# Side-chain substitutions in an antibody Fv against a helical rodent target

A largely helical surface that mixes charged, amide and hydrophobic side chains poses a chemical problem: a binder must cover the nonpolar patches without leaving neighbouring polar groups buried and unpaired. Here the target was a rodent cell morphogenesis protein N-terminal domain-containing protein, possibly a single domain of it, and the binder was an antibody Fv. All structures and effects on binding were computed, not measured.

Target sequence: YPVEDFEASFQFMQECAQYFLEVKDKDIKHALAGLFVEILIPVAAAVKNEVNVPCLKNFVEMLYQNTFELSSRKKHSLALYPLITCLLCVSQKQFFLNNWHIFLQNCLSHLKVRDNYISVLIL

Starting design: VH: QVQLVQSGAEVKKPGASVKVSCKASGYKFTSYYMHWVRQAPGQGLEWIGEFRIVSEFINYNEKFKSKATMTVDTSTNTAYMELSSLRSEDTAVYYCASNKLLAGPGSMEYWGQGTLVTVSS VL: DIQMTQSPSSLSASVGDRVTITCSASSSVYYLYWYQQKPGKAPKLLIYDARYLQSGVPSRFSGSGSGTDYTFTISSLQPEDIATYYCQQGDFTSSTFGQGTKVEIK

Predicted complex (target, then binder):
Amino acid sequence: YPVEDFEASFQFMQECAQYFLEVKDKDIKHALAGLFVEILIPVAAAVKNEVNVPCLKNFVEMLYQNTFELSSRKKHSLALYPLITCLLCVSQKQFFLNNWHIFLQNCLSHLKVRDNYISVLIL
Amino acid sequence: QVQLVQSGAEVKKPGASVKVSCKASGYKFTSYYMHWVRQAPGQGLEWIGEFRIVSEFINYNEKFKSKATMTVDTSTNTAYMELSSLRSEDTAVYYCASNKLLAGPGSMEYWGQGTLVTVSS
Amino acid sequence: DIQMTQSPSSLSASVGDRVTITCSASSSVYYLYWYQQKPGKAPKLLIYDARYLQSGVPSRFSGSGSGTDYTFTISSLQPEDIATYYCQQGDFTSSTFGQGTKVEIK
């Protein structure tokens, strides 16, 4: 892809991600999370297996961290899990290895809060 | 143009408190992280903590957890850092620094001019 | 706590010389940055993610390394490069600066 076209489309994606993180309406936030899941998979496939463009690397890693923090502090954390999972799956190997255990522990802990019976069976 | 403008120099006695302000302009305040960094005279840079404004998440350097309190006021686009129980070793220039929410973690592209806090008897 | 150790603590070099500064971490780090600080001024970010130049930074500056060992290079020292240089590791929980390297012309 031409570098100029990628940069313009990527800047728009960054603005949408910033809006997603800032918006207070949870229905809009959840809809945008779903949209990002649909967009990120084909973008990762189109840019190659490993994201080697520094701005895309930073985008994926920072969006992961901010979305993970929101899921940890907000009541609608389950709705954000598909996006967090997608971001881990498209991330560079080292970032994935550093973070997957922490995310999984958070996911299991959240299931415990929502359904103690299921949490006991998993543990 | 992104600008971080800090409050003026302060002279305090040991045991007092000080509150340093950092007013942001030229960008959407909630779209950035805010860091605080200090530099004692003739010394290197020391990270105090960061405030992730959109998520309201705060990370303190363990050394400063009982010393510093970071807050923000989104209505005035201003970050604050309060230092309590001041001692002479707290004499330093205190910087606010920021970067875009989706830039690299811990990176500090924009810096305030610094606020000298002097603690003397 | 990750400690960042820079070497050398200071150096003196002539205009046109190649200058190399190293930064060693006590354990592996993922994000590394280099800053320039001139006397009386706030630091300026030069290099992000170990090797990428910030916009507007001259191409004579470069960075390399991974894990625990990182290198910052000025390919041809200029008079305006007199400053103290800092490495910094950052992650989502903490950040640590190296002690700094003072660069002088002589």

Numbering is sequential along each chain. Binder residues are labelled VH or VL, and residues without a label belong to the target. Each trial was built on, and compared with, the best design so far, termed the working design.

## 1. VH P105G

Binding to the target under VH P105G was predicted to improve. The CDR-H3 proline had packed against M62, which glycine only grazed. Elsewhere, VH L102 reached A17 and VH T30 gained a backbone hydrogen bond to Q18, while VH K28 and VH S31 lost contacts with E22 and VH Y33 left M62. Removing the ring may have let the loop settle differently. The substitution was carried forward.

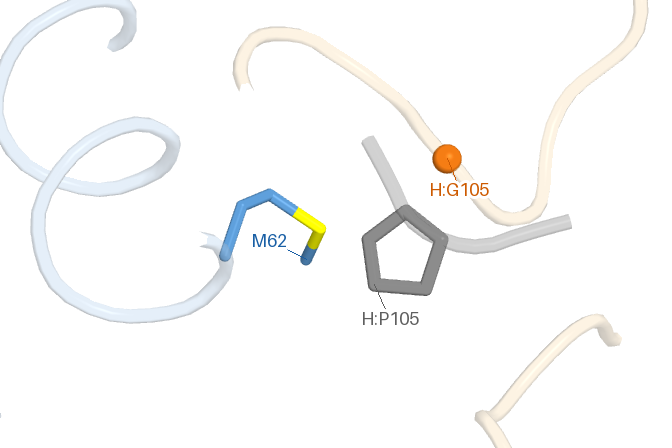
VH P105G near M62, with the old side chain in gray, the new in orange and target residues in blue. The close-ups each come from a single predicted structure, whose polar contacts are dashed; only those that persist from model to model count as bonds in the text.

## 2. VH F57R

The VH F57R variant showed essentially unchanged predicted binding. In CDR-H2, arginine lay against E69 as phenylalanine had, forming no salt bridge despite its complementary charge. Packing of VH L102 on F59 and VL F92 on M62 was lost. The working design stood.

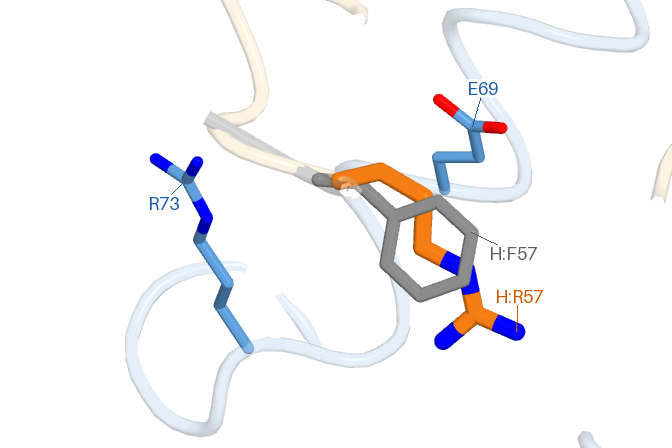
VH F57R with E69 and R73.

## 3. VH L102F/G104L and VL Y31F/F92Y

For VH L102F/G104L with VL Y31F/F92Y, the predicted outcome was a loss of affinity. VH F102 kept most of the leucine's hydrophobic contacts and added backbone hydrogen bonds to Q14 and N58, whereas VH L104 made little contact. VL Y92 gained a hydrogen bond to E61, but VL F31, lacking a hydroxyl, gave one up, and VL D49 lost its salt bridge to K57. These polar losses may have outweighed the gains, although no substitution was isolated. None was retained.

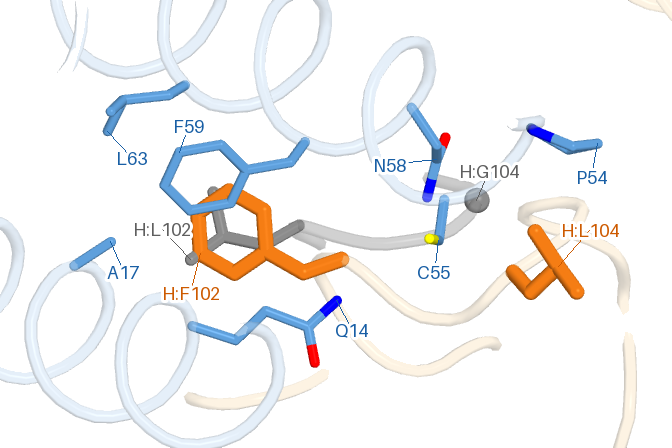
VH L102F/G104L with Q14, A17, P54, C55, N58, F59 and L63.

## 4. VL Y31W

Binding under VL Y31W was predicted to be impaired. Like the CDR-L1 tyrosine, tryptophan packed on E61 and M62, but it hydrogen-bonded to N58 instead of E61. Neighbouring VL Y30 also lost its bond to E61, suggesting that the larger ring disturbed the pairing of this carboxylate. Tyrosine was kept.

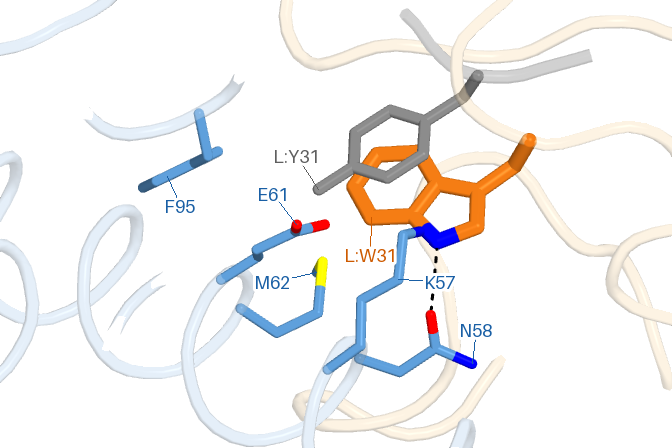
VL Y31W with K57, N58, E61, M62 and F95.

## 5. VH V54I/S55T/F57T/A103L

The VH V54I/S55T/F57T/A103L variant showed about the same modelled binding. VH I54 covered L21 and E22 as valine had. VH T55 preserved the serine's hydrogen bonds and packed on N66 and L70, VH T57 hydrogen-bonded to E69, and VH L103 reached C55 and F59. VH R52 no longer packed on E69. The added contacts brought no net benefit, and the set was not adopted.

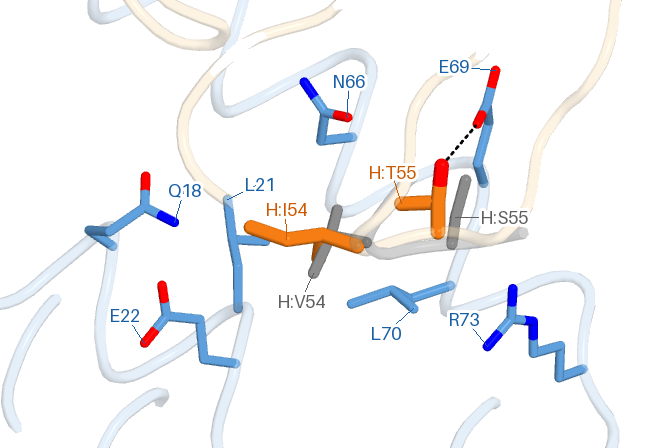
VH V54I/S55T with Q18, L21, E22, N66, E69, L70 and R73.

## 6. VH K100Y

For VH K100Y, the prediction was a gain of affinity. The CDR-H3 lysine had made no stable contact; tyrosine packed against Q14 and Q18 and hydrogen-bonded to the latter. VH S31 also bonded to Q18, while VH T30 and VH A103 lost backbone hydrogen bonds and VH L101 withdrew from N66. A ring bearing a hydroxyl plausibly suited these glutamines by offering both a flat surface and a polar partner. This variant became the working design.

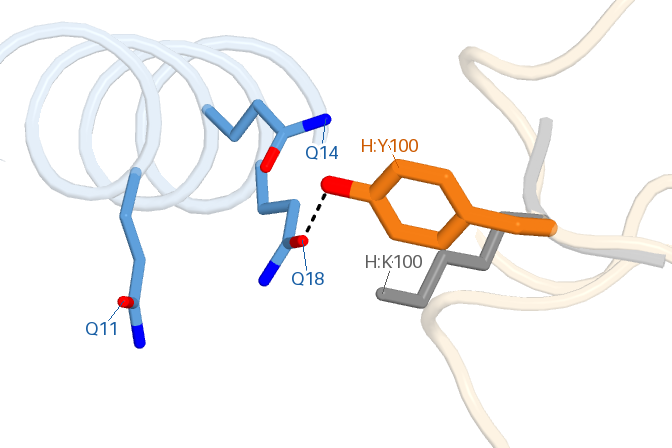
VH K100Y with Q11, Q14 and Q18.

## 7. VL Y30F

Binding under VL Y30F was predicted to be severely impaired. The tyrosine had hydrogen-bonded to E61 and packed on E61, Q94 and F95, whereas phenylalanine contacted only F95 and N98. Since the residues differ by just a hydroxyl, that group probably both paired with the carboxylate and positioned the ring. The substitution was discarded.

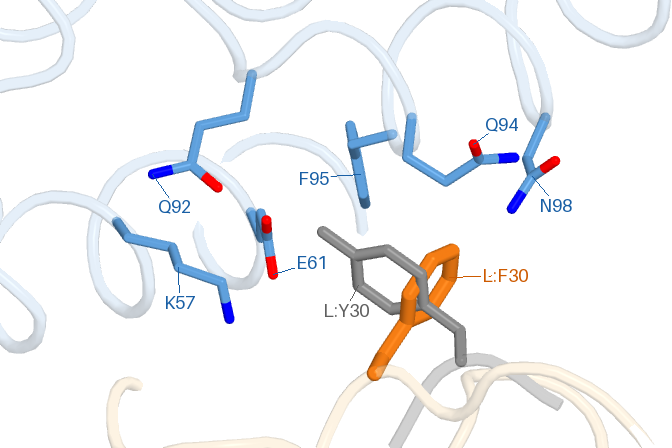
VL Y30F with K57, E61, Q92, Q94, F95 and N98.

## 8. VH L101I

The VH L101I variant showed little change in computed binding. This CDR-H3 leucine had only brushed L21, M62 and N66. Its branched isomer gained a backbone hydrogen bond to N66 without evident benefit, and leucine remained.

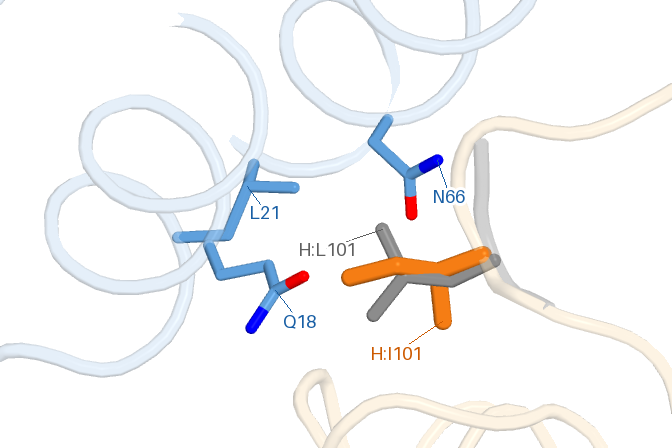
VH L101I with Q18, L21 and N66.

## 9. VH S55Y and VL Y30F/D49E/Y52D

For VH S55Y with VL Y30F/D49E/Y52D, the predicted outcome was a large loss of affinity. VH Y55 engaged N66, E69 and L70 but forfeited the serine's hydrogen bonds to E69 and R73; the VH R52–E69 salt bridge and VH Y33–N66 hydrogen bond also disappeared. In CDR-L2, VL E49 kept the bridge to K57 but brought its negative charge near E61, and VL D52 abandoned P54. VL F30 again lost E61. That substitution had been very costly alone, so the others' contributions remained uncertain. All were rejected.

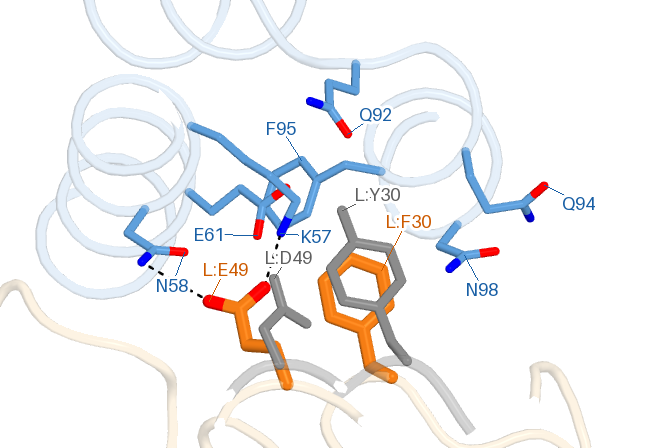
VL Y30F/D49E with K57, N58, E61, Q92, Q94, F95 and N98.

## 10. VH S31N/S55T/A103K/G105S

Binding under VH S31N/S55T/A103K/G105S was predicted to improve. In CDR-H1, VH N31 reproduced the serine's packing and hydrogen bond with Q18. VH T55 kept the backbone bond to R73 and exchanged the bond to E69 for packing on L70, as might suit its extra methyl group. VH K103 and VH S105, like their predecessors, scarcely met the target. The contacts did not clearly explain the gain, and the substitutions were carried forward together.

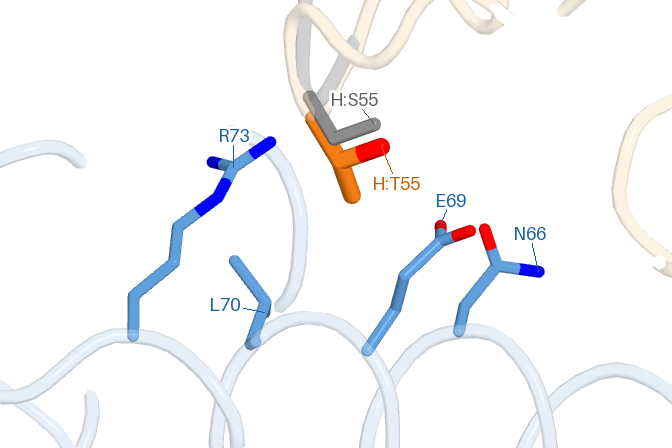
VH S55T with N66, E69, L70 and R73.

## 11. VH L101I

In the updated working design, the VH L101I variant showed essentially unchanged predicted binding. Isoleucine skimmed the same residues as leucine, plus Q18, while VH T55 lost its bond to R73 and VH L102 its contact with Q14. This loosely engaged position appeared indifferent between the isomers, and leucine stayed.

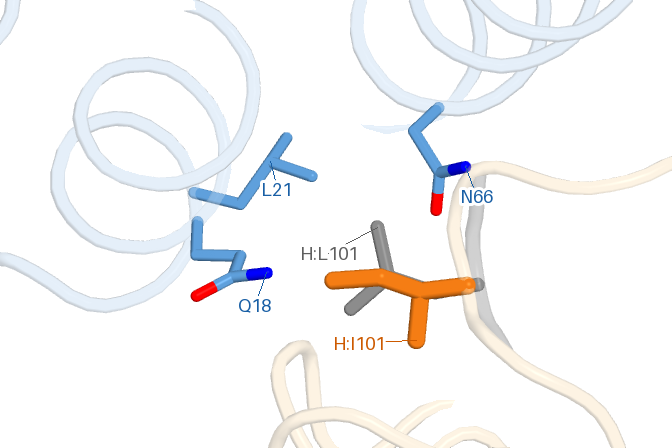
VH L101I with Q18, L21 and N66.

## 12. VH L102T

For VH L102T, the computed outcome was a large loss of affinity. Leucine had packed against Q14 and the hydrophobic cluster of F59, M62 and L63. Threonine made only a hydrogen bond to Q14, and VH Y100 ceased to pack on Q18. The shorter, polar side chain presumably left the cluster uncovered. The working design was unchanged.

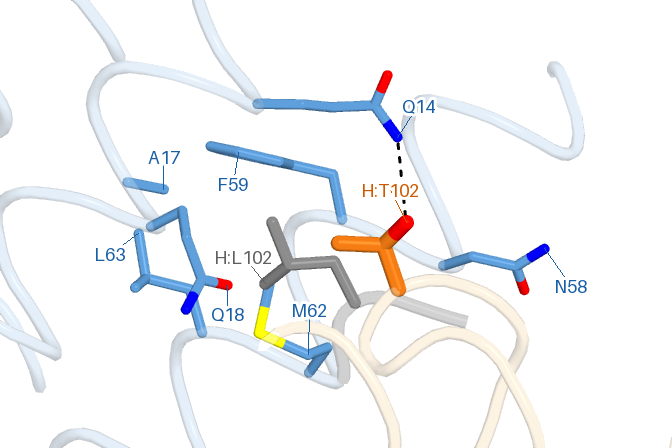
VH L102T with Q14, A17, Q18, N58, F59, M62 and L63.

## 13. VH T30K/Y100I and VL Y48L/D49W

Binding under VH T30K/Y100I with VL Y48L/D49W was predicted to be strongly impaired. VH K30 lost the threonine's hydrogen bond to E22 and placed positive charge near K24. VH I100 only grazed Q18, giving up the tyrosine's interactions, although VH L101 gained contacts with Q18 and L21. VL W49 replaced the K57 salt bridge with packing on P54 and C55, and framework residue VL L48 lost the tyrosine's marginal contacts. Repulsion and lost polar pairing may both have contributed. The set was discarded.

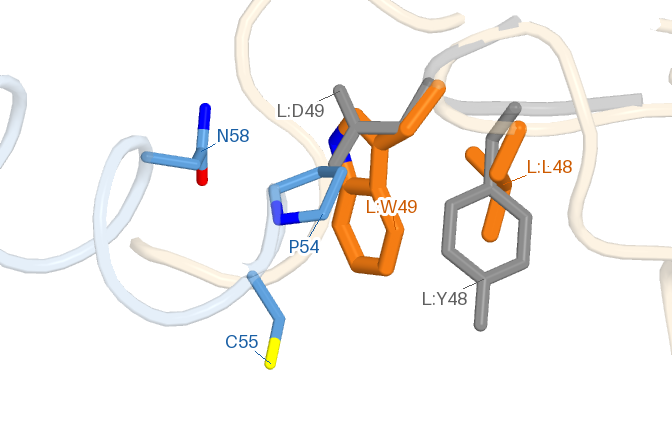
VL Y48L/D49W with P54, C55 and N58, the old binder superimposed on the new pose.

## 14. VL Y30F

Made in the current working design, the VL Y30F variant showed poorer predicted binding. Phenylalanine again left E61 and Q94 and lay against F95 and N98, while VH T55 traded its bond to R73 for packing on N66. The penalty was smaller than in trial 7 but supported the same role for the hydroxyl. Tyrosine was retained.

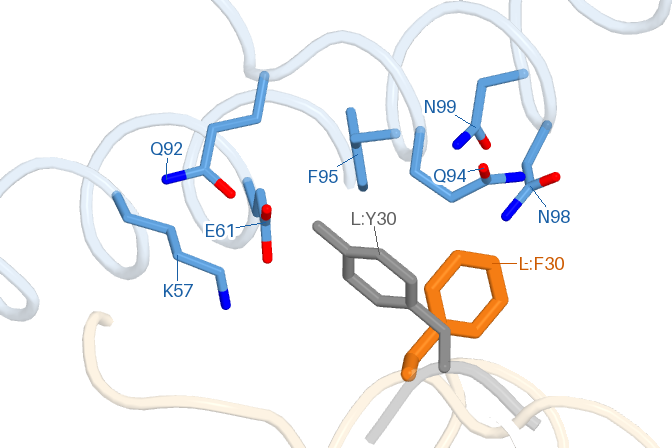
VL Y30F with K57, E61, Q92, Q94, F95, N98 and N99.

## 15. VH E56D

For VH E56D, the prediction was no appreciable change in affinity. The CDR-H2 glutamate had lain at the fringe of K24 and R73, and the shorter aspartate made no persistent contact. VH R52 also stopped packing on E69. Proximity to the basic residues had apparently contributed little, and the substitution was not taken up.

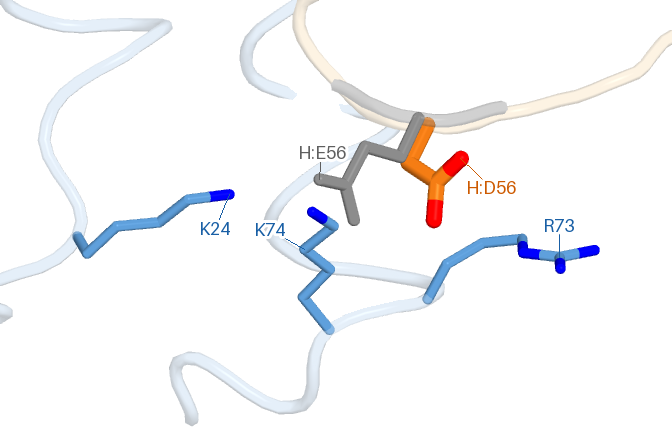
VH E56D with K24, R73 and K74.

## 16. VH F57Q/L101I and VL Y31R/D49T

Binding under VH F57Q/L101I with VL Y31R/D49T was predicted to be greatly impaired, and the Fv adopted a different pose. VL R31 bonded to N66 instead of E61, and VL T49 lay against E69, without the former bridge to K57. VH Q57 lost contact with the target, while VH I101 packed on Q14. Losing the VL pairings may have released the original orientation, but the rearrangement obscured individual effects. None was kept.

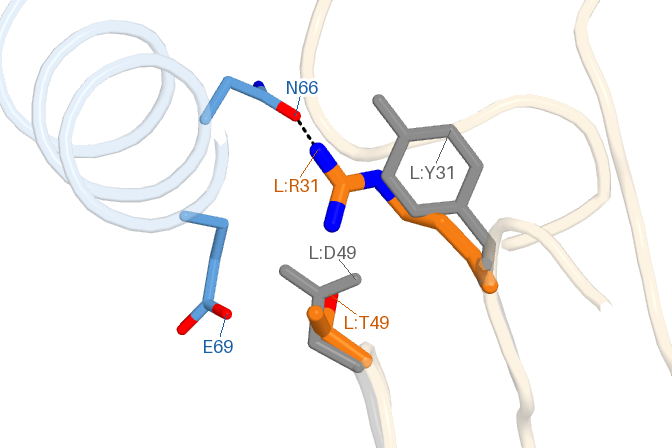
VL Y31R/D49T with N66 and E69, the old binder superimposed on the new pose.

## Final design and site preferences

The best design overall came from trial 10 and carried VH S31N/S55T/K100Y/A103K/P105S. Its predicted binding was far better than that of the starting design, with moderate confidence in the modelled interface.

Final design: VH: QVQLVQSGAEVKKPGASVKVSCKASGYKFTNYYMHWVRQAPGQGLEWIGEFRIVTEFINYNEKFKSKATMTVDTSTNTAYMELSSLRSEDTAVYYCASNYLLKGSGSMEYWGQGTLVTVSS VL: DIQMTQSPSSLSASVGDRVTITCSASSSVYYLYWYQQKPGKAPKLLIYDARYLQSGVPSRFSGSGSGTDYTFTISSLQPEDIATYYCQQGDFTSSTFGQGTKVEIK

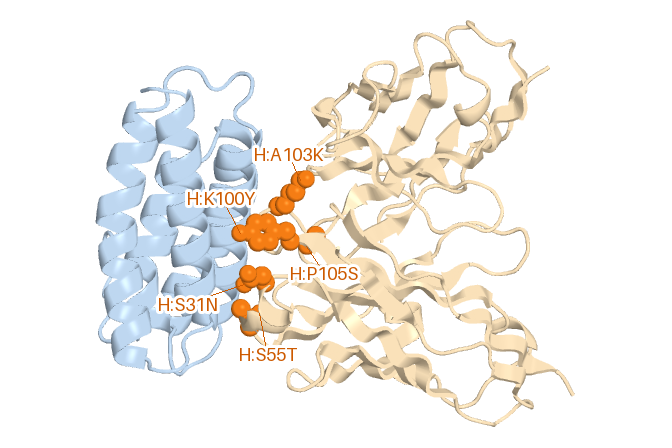
The final complex, with the target in pale blue, the binder in pale orange and side chains that differ from the start as orange spheres.

The predictions favored a hydrophobic anchor surrounded by matched polar groups. The clearest preferences were leucine at VH 102 against F59, M62 and L63; tyrosines at VL 30 and VL 31 to hydrogen-bond with E61; and tyrosine at VH 100 against Q14 and Q18. The modelled interface also used the salt bridges VH K28–E22, VH R52–E69 and VL D49–K57, and hydrogen bonds from VH T30, VH N31 and VH Y33, although these were not tested singly. Glycine, and later serine, at VH 105 featured in designs favored over the proline-containing start, while VH 56, VH 57 and VH 101 tolerated the single substitutions tried.

The predictions disfavored a small polar residue at VH 102, removal of the VL Y30 hydroxyl and tryptophan at VL 31. With less certainty, because the evidence came from combined substitutions, they also argued against breaking the K57 salt bridge or placing like charges beside K24 or E61.